# A minibinder interface with LsrG

The target was the autoinducer 2-degrading protein LsrG from Alphaproteobacteria.

Target sequence: MFVVTVEVVLKEDVIEELRSAFLAMDKASAEEAGCIKYVSSADVHDPRIIRIYEEWESMDALTLHFKTPHMTEFQKVFASVEASSMQAKVYEISRELPFPN

Starting binder sequence: MKSYKEEAREMIEELEEYLENNSDKILLSDLISFLADFFELFYERAKAGGISFEEFAEAMNFDSKQARENLEEMIKYLKKIIE

All structures and effects on binding described here were computed, and none was tested experimentally.

## The middle of binder helix 2

Round 1 introduced F39D/F53M into the starting binder, the initial reference. F39 lay against target M59, L62, T63 and F66, while F53 made no consistent contact. The variant ranked worse and could not be placed reliably on the target. A carboxylate probably suited this largely nonpolar patch poorly.

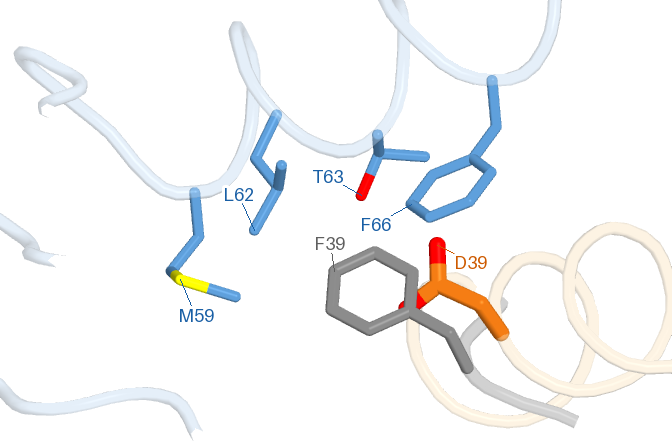
F39D beside target M59, L62, T63 and F66, with the old side chain gray, the new one orange and target residues blue. In every panel, a dashed line is a polar contact in that particular model; the text counts only contacts that most of the models share.

Round 2 tested F39R/F62I, replacing the same ring and a loop residue that grazed target M86 and Q87. Predicted affinity decreased, again without a dependable binding mode. Failure with either charge suggested that position 39 needed a hydrophobic group, although neither substitution was tested alone.

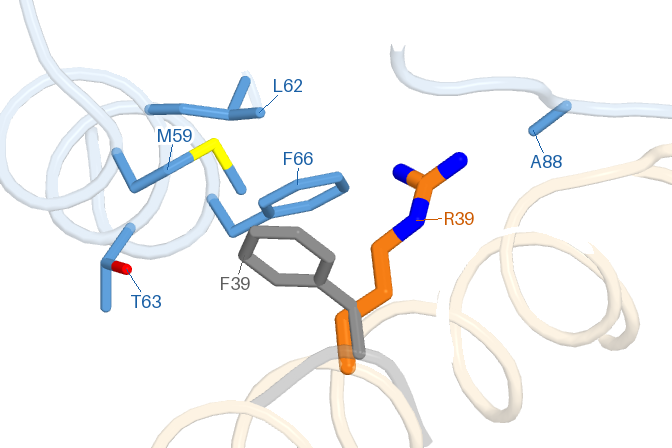
F39R overlaid on the reference pose, with target M59, L62, T63, F66 and A88.

## The start of helix 2 and the binder loops

In round 3, L28A/A57L shortened a leucine nestled among target V8, F78, V81 and A83 and enlarged an alanine that brushed target V90. The pair was predicted to be tolerated, but was not retained. A28 kept the F78 contact and a backbone hydrogen bond to V81, while L57 reached V90. Packing gained at one site may have offset packing lost at the other.

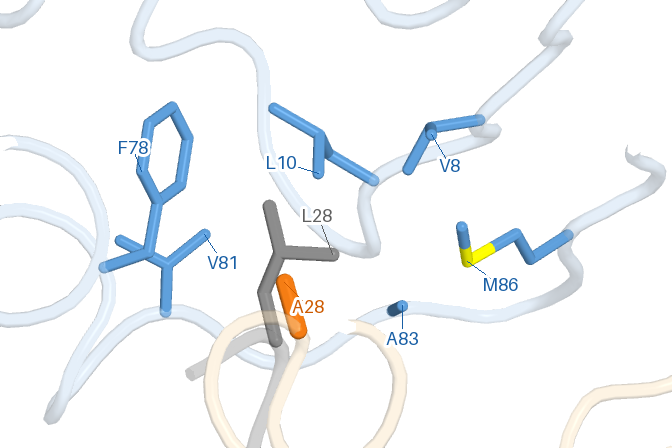
L28A with target V8, L10, F78, V81, A83 and M86.

Round 4 combined L28N, in that hydrophobic pocket, with K65R, at a lysine skimming target S84 and S85. The design ranked worse, and its placement was uncertain. Burying an amide plausibly cost more than shortening the leucine, though the arginine may have contributed.

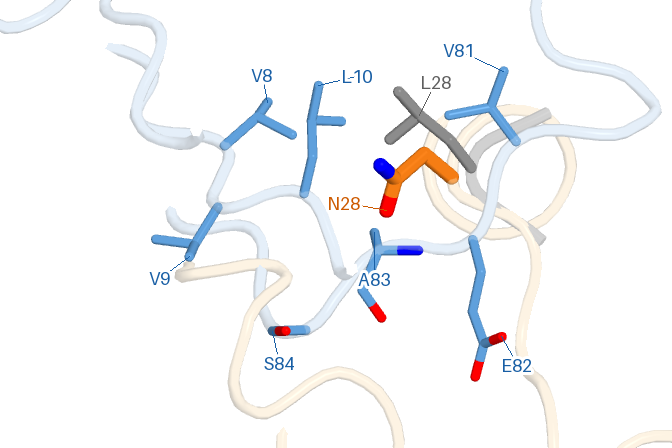
L28N superimposed on the reference pose, near target V8, L10, V81 and A83.

Round 5 made Q66S/N70L. Binder Q66 lay at the margin of target S84 and S85, and N70 hydrogen-bonded to the backbone of target M86. Predicted affinity increased, and the variant became the reference. S66 remained peripheral, whereas L70 leaned against M86, suggesting that nonpolar contact with this methionine was worth more than the hydrogen bond.

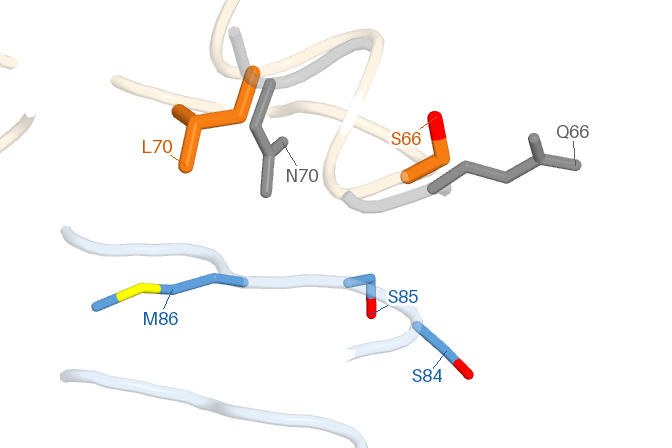
Q66S and N70L alongside target S84, S85 and M86.

S29G/S33H followed in round 6. S29 touched target F78 and bonded to its backbone through both side chain and main chain; S33 only grazed target Q75. The pair was predicted to be advantageous and was carried forward. G29 kept the main-chain bond, H33 stayed marginal, and binder L27 gained contact with target A79 and E82. Glycine may have let the adjoining loop settle closer.

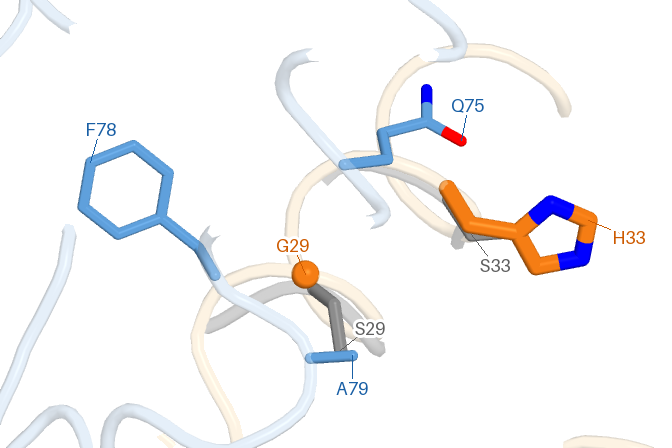
S29G and S33H near target Q75, F78 and A79.

Round 7 introduced L27K/A36N/F62I. L27 rested on target A79, S80 and E82, A36 met target F66, and binder F62 brushed target Q87. This variant ranked better and replaced the reference. All three positions kept their partners, so the contacts did not explain the gain, although lysine may have complemented the acidic E82. The presence of F62I here pointed to F39R as the liability in round 2.

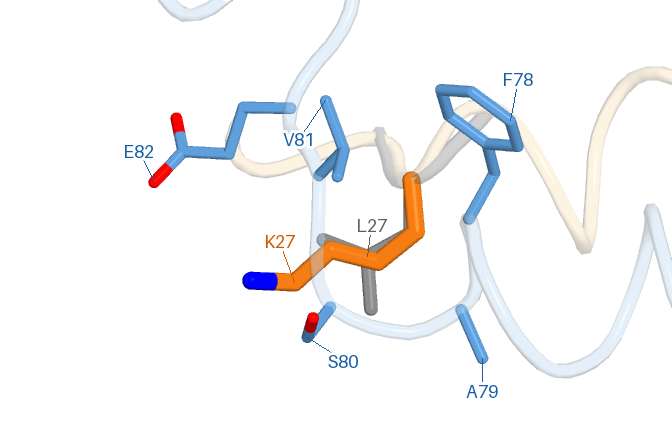
L27K against the target segment from F78 to E82.

## The flanks of helix 2 and the target's 83–86 segment

Round 8 applied N36D/E40N. N36 contacted target F66, while E40 touched target T63 and formed a salt bridge with target K67. Predicted affinity fell. D36 added a hydrogen bond to target Q75, but N40 lost the bridge. That loss, or the cost of placing a charge beside the F66 ring, could have been responsible.

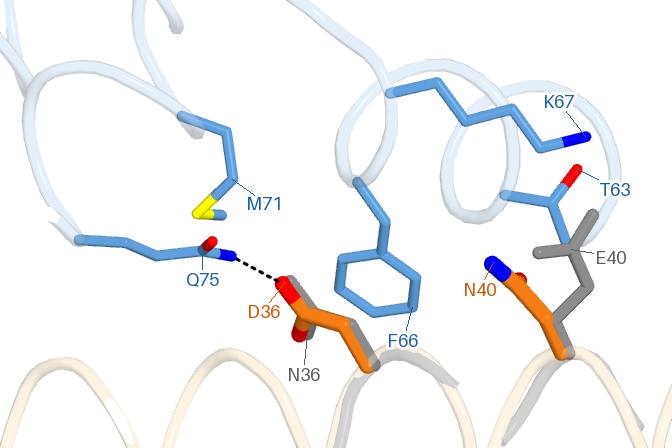
N36D and E40N with target T63, F66, K67, M71 and Q75.

In round 9, I26L/A67V altered binder residues whose backbones bonded to target A83 and S84, respectively. The combination was predicted to be severely damaging. Both bonds survived and V67 pressed against target A83, S84 and S85, but binder L31 lost contact with M86. The branched valine may have wedged the surfaces apart.

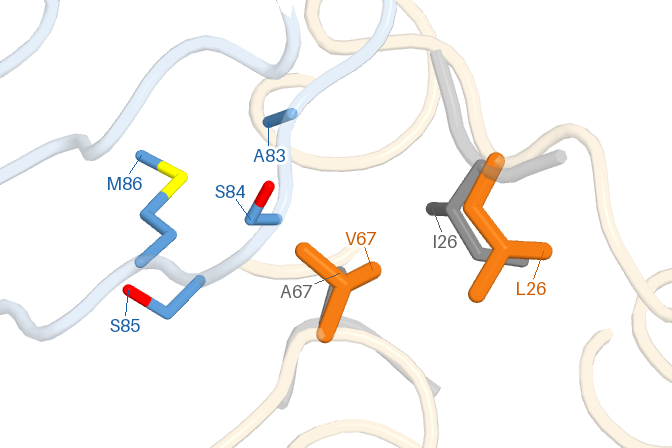
I26L and A67V along target A83, S84, S85 and M86.

Round 10 examined L31H/N61R, at residues that lay against target M86 and K89, respectively. It ranked far worse. H31 still met M86, whereas R61 found no stable partner. A polar ring beside methionine and a positive charge near lysine were both plausible penalties.

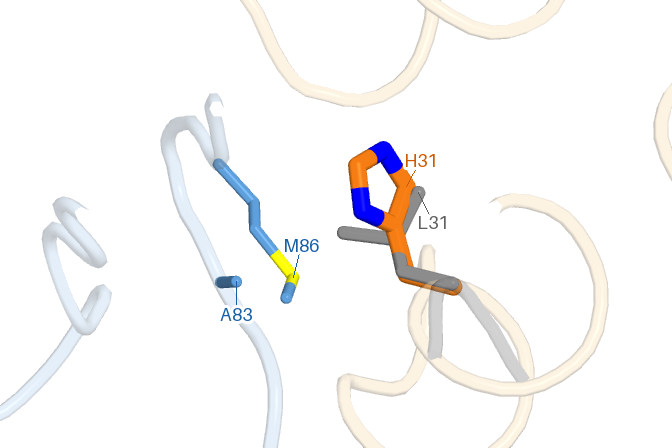
L31H beside target A83 and M86.

Round 11 paired L31Y, again at the M86 contact, with Y43F, at a tyrosine that touched target M59 and D60 and hydrogen-bonded to the latter. Predicted affinity decreased sharply. F43 contacted target M59 and T63 but lacked the hydroxyl for that bond. Y31 stayed on M86, while the backbone bond from binder I26 to target A83 disappeared. Together with round 10, this hinted that rings fitted poorly at position 31.

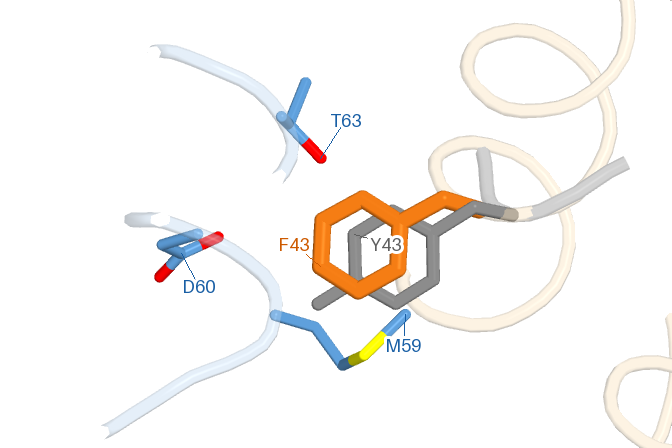
Y43F with target M59, D60 and T63.

In round 12, E40S/F53M replaced the glutamate bridging to target K67 and the phenylalanine that lacked a steady partner. The ranking was essentially unchanged, and the reference stood. S40 only skimmed target T63 and F66, and M53 remained unengaged. The salt bridge thus appeared dispensable, shifting suspicion toward N36D in round 8 and F39D in round 1.

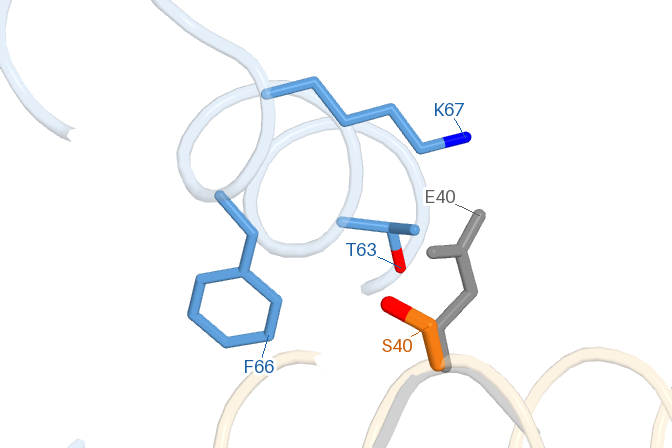
E40S near target T63, F66 and K67.

Round 13 repeated that substitution in K27S/E40S, also removing the lysine lying across target A79, S80 and E82. The pair was predicted to be tolerated and was not adopted. S27 touched A79 and bonded to its backbone, while the K67 bridge was again absent. Apparently neither charge was essential.

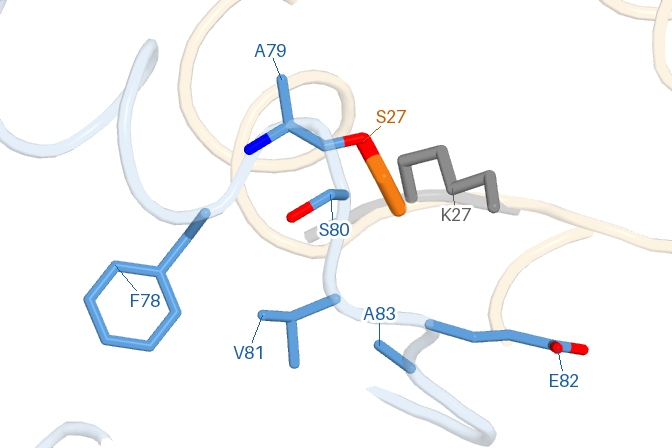
K27S beside target residues F78 to A83.

## The hydrophobic face and its rim

Round 14 tested I32L/F39M/F53V. I32 sat among target F74, Q75 and M86, F39 covered target M59, L62 and F66, and F53 had no regular partner. The variant ranked much worse. L32 kept its contacts and V53 made none, but M39 retained only F66. Hydrophobicity alone seemed insufficient at position 39, where the broad ring spanned the patch, though the other mutations could have shared the blame.

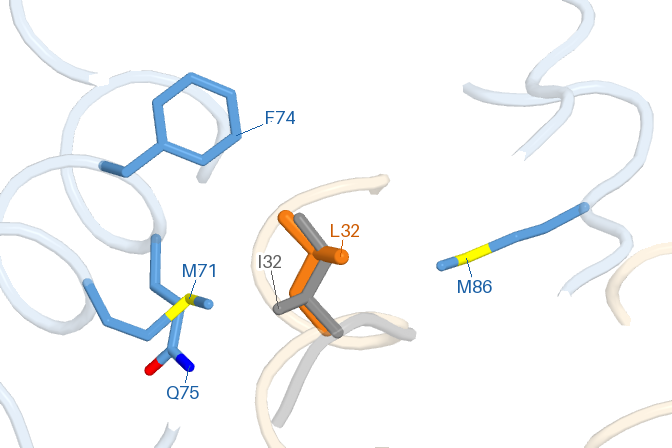
I32L among target M71, F74, Q75 and M86.

Round 15 introduced L28A/S66V. L28 contacted target V8, F78 and A83, and binder S66 bordered target S84 and S85. Predicted affinity dropped steeply, and no reliable complex emerged. Since L28A had been tolerated in round 3, the cause might have been crowding by valine, the absence of a compensating A57L, or the altered background.

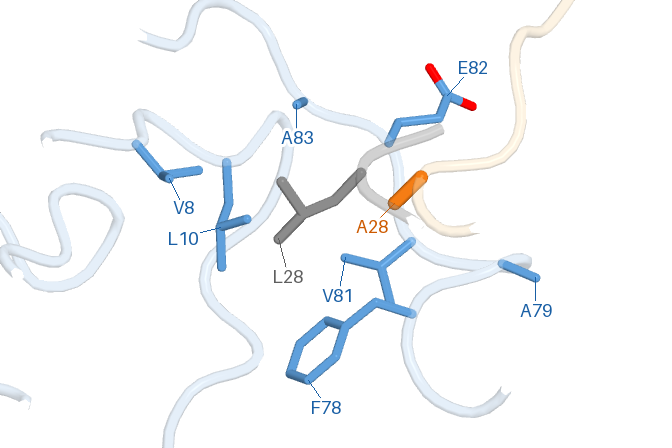
L28A laid onto the reference pose, with target V8, L10, F78, V81 and A83.

Round 16 made H33T/N36F/Y43K. H33 grazed target Q75, N36 met target F66, and Y43 lay on target M59 while bonding to D60. The set was predicted to be highly damaging, leaving the binding mode unresolved. Phenylalanine may have been too large for a site that accepted alanine and asparagine, and lysine could not reproduce the tyrosine's flat surface.

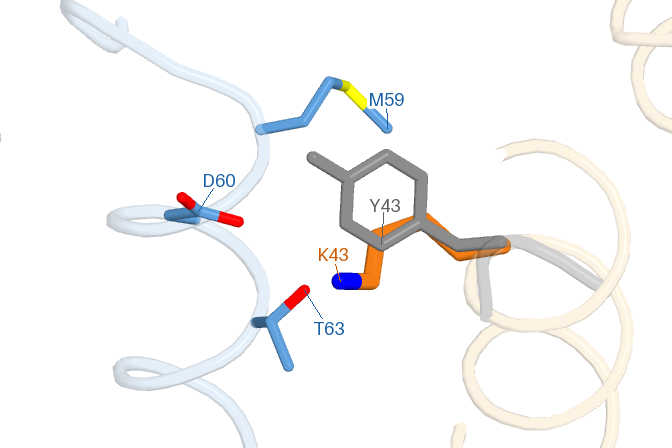
Y43K next to target M59, D60 and T63.

In round 17, L35T/M60I changed a leucine resting on target M86 and a methionine just within reach of target A88 and K89. The design ranked better and became the reference. T35 kept the M86 contact, I60 engaged target V90, and binder N61 gained a backbone hydrogen bond to K89. Binder F39 and Y43 also reached target T63, suggesting a closer overall fit.

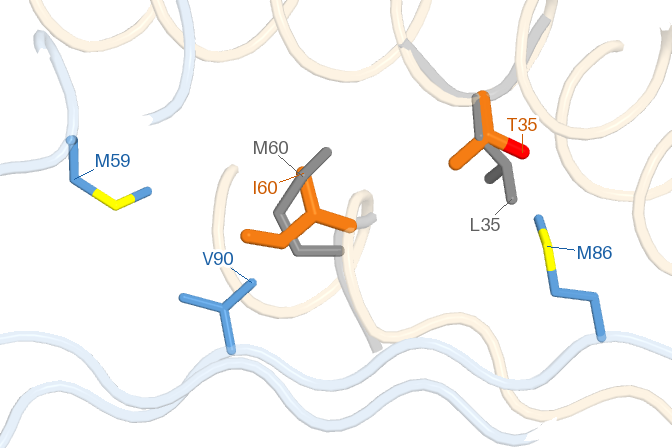
L35T and M60I with target M59, M86 and V90.

Round 18 tested I26P/F53Y, at the residue whose backbone bonded to target A83 and at the unpartnered phenylalanine. Predicted affinity was about the same, so the reference was kept. P26 preserved the bond, and Y53 formed a new one to target E92 without evident net benefit. Tolerance of proline suggested that position 26 acted mainly through its backbone, making A67V the likelier problem in round 9.

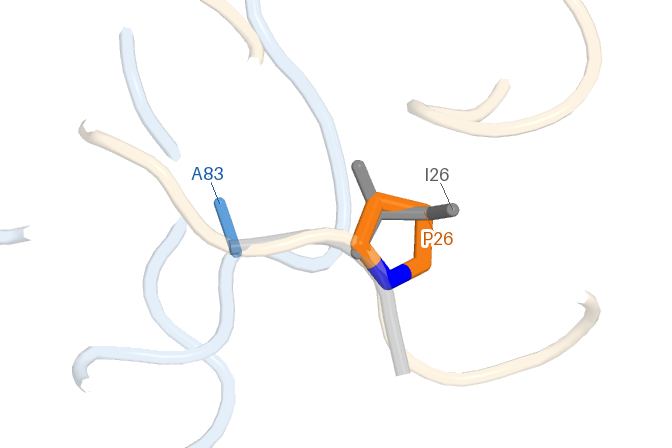
I26P beside target A83.

## What the predictions favored

The best design, from round 17, carried L27K/S29G/S33H/L35T/A36N/M60I/F62I/Q66S/N70L. It ranked far better than the starting binder, with a confidently modeled interface.

Final binder sequence: MKSYKEEAREMIEELEEYLENNSDKIKLGDLIHFTNDFFELFYERAKAGGISFEEFAEAINIDSKSARELLEEMIKYLKKIIE

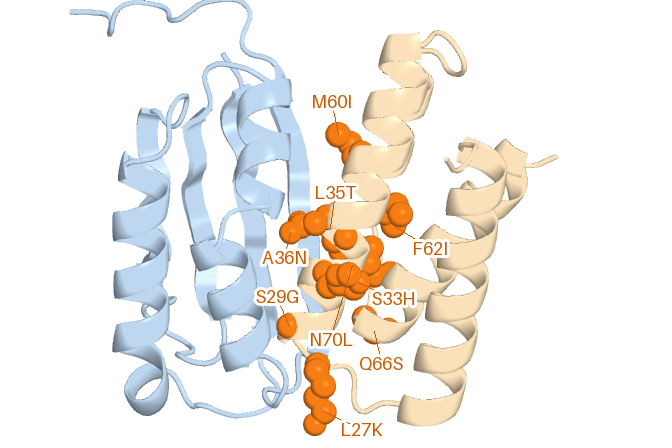
The final complex, with the target pale blue, the binder pale orange and side chains that differ from the start as orange spheres.

The predictions favored a largely hydrophobic binder face, although paired mutations left individual contributions uncertain. Phenylalanine at binder position 39 covered target M59, L62, T63 and F66, and tyrosine at 43 combined packing with a hydrogen bond to target D60. Aliphatic residues suited the other nonpolar sites: L28 near target V8 and F78, I32 against F74, L31 and L70 around M86, and I60 on V90.

Backbone hydrogen bonds along the target's 78–89 stretch framed this face, and the favored designs had small residues at binder positions 29, 66 and 67. Modest polar side chains were accepted at 35 and 36, while the charges at 27 and 40 appeared optional. The predictions argued against charge or a flexible chain at 39, an amide at 28, rings at 31, an acid or bulky ring at 36, replacement of Y43, and valine at 66 or 67.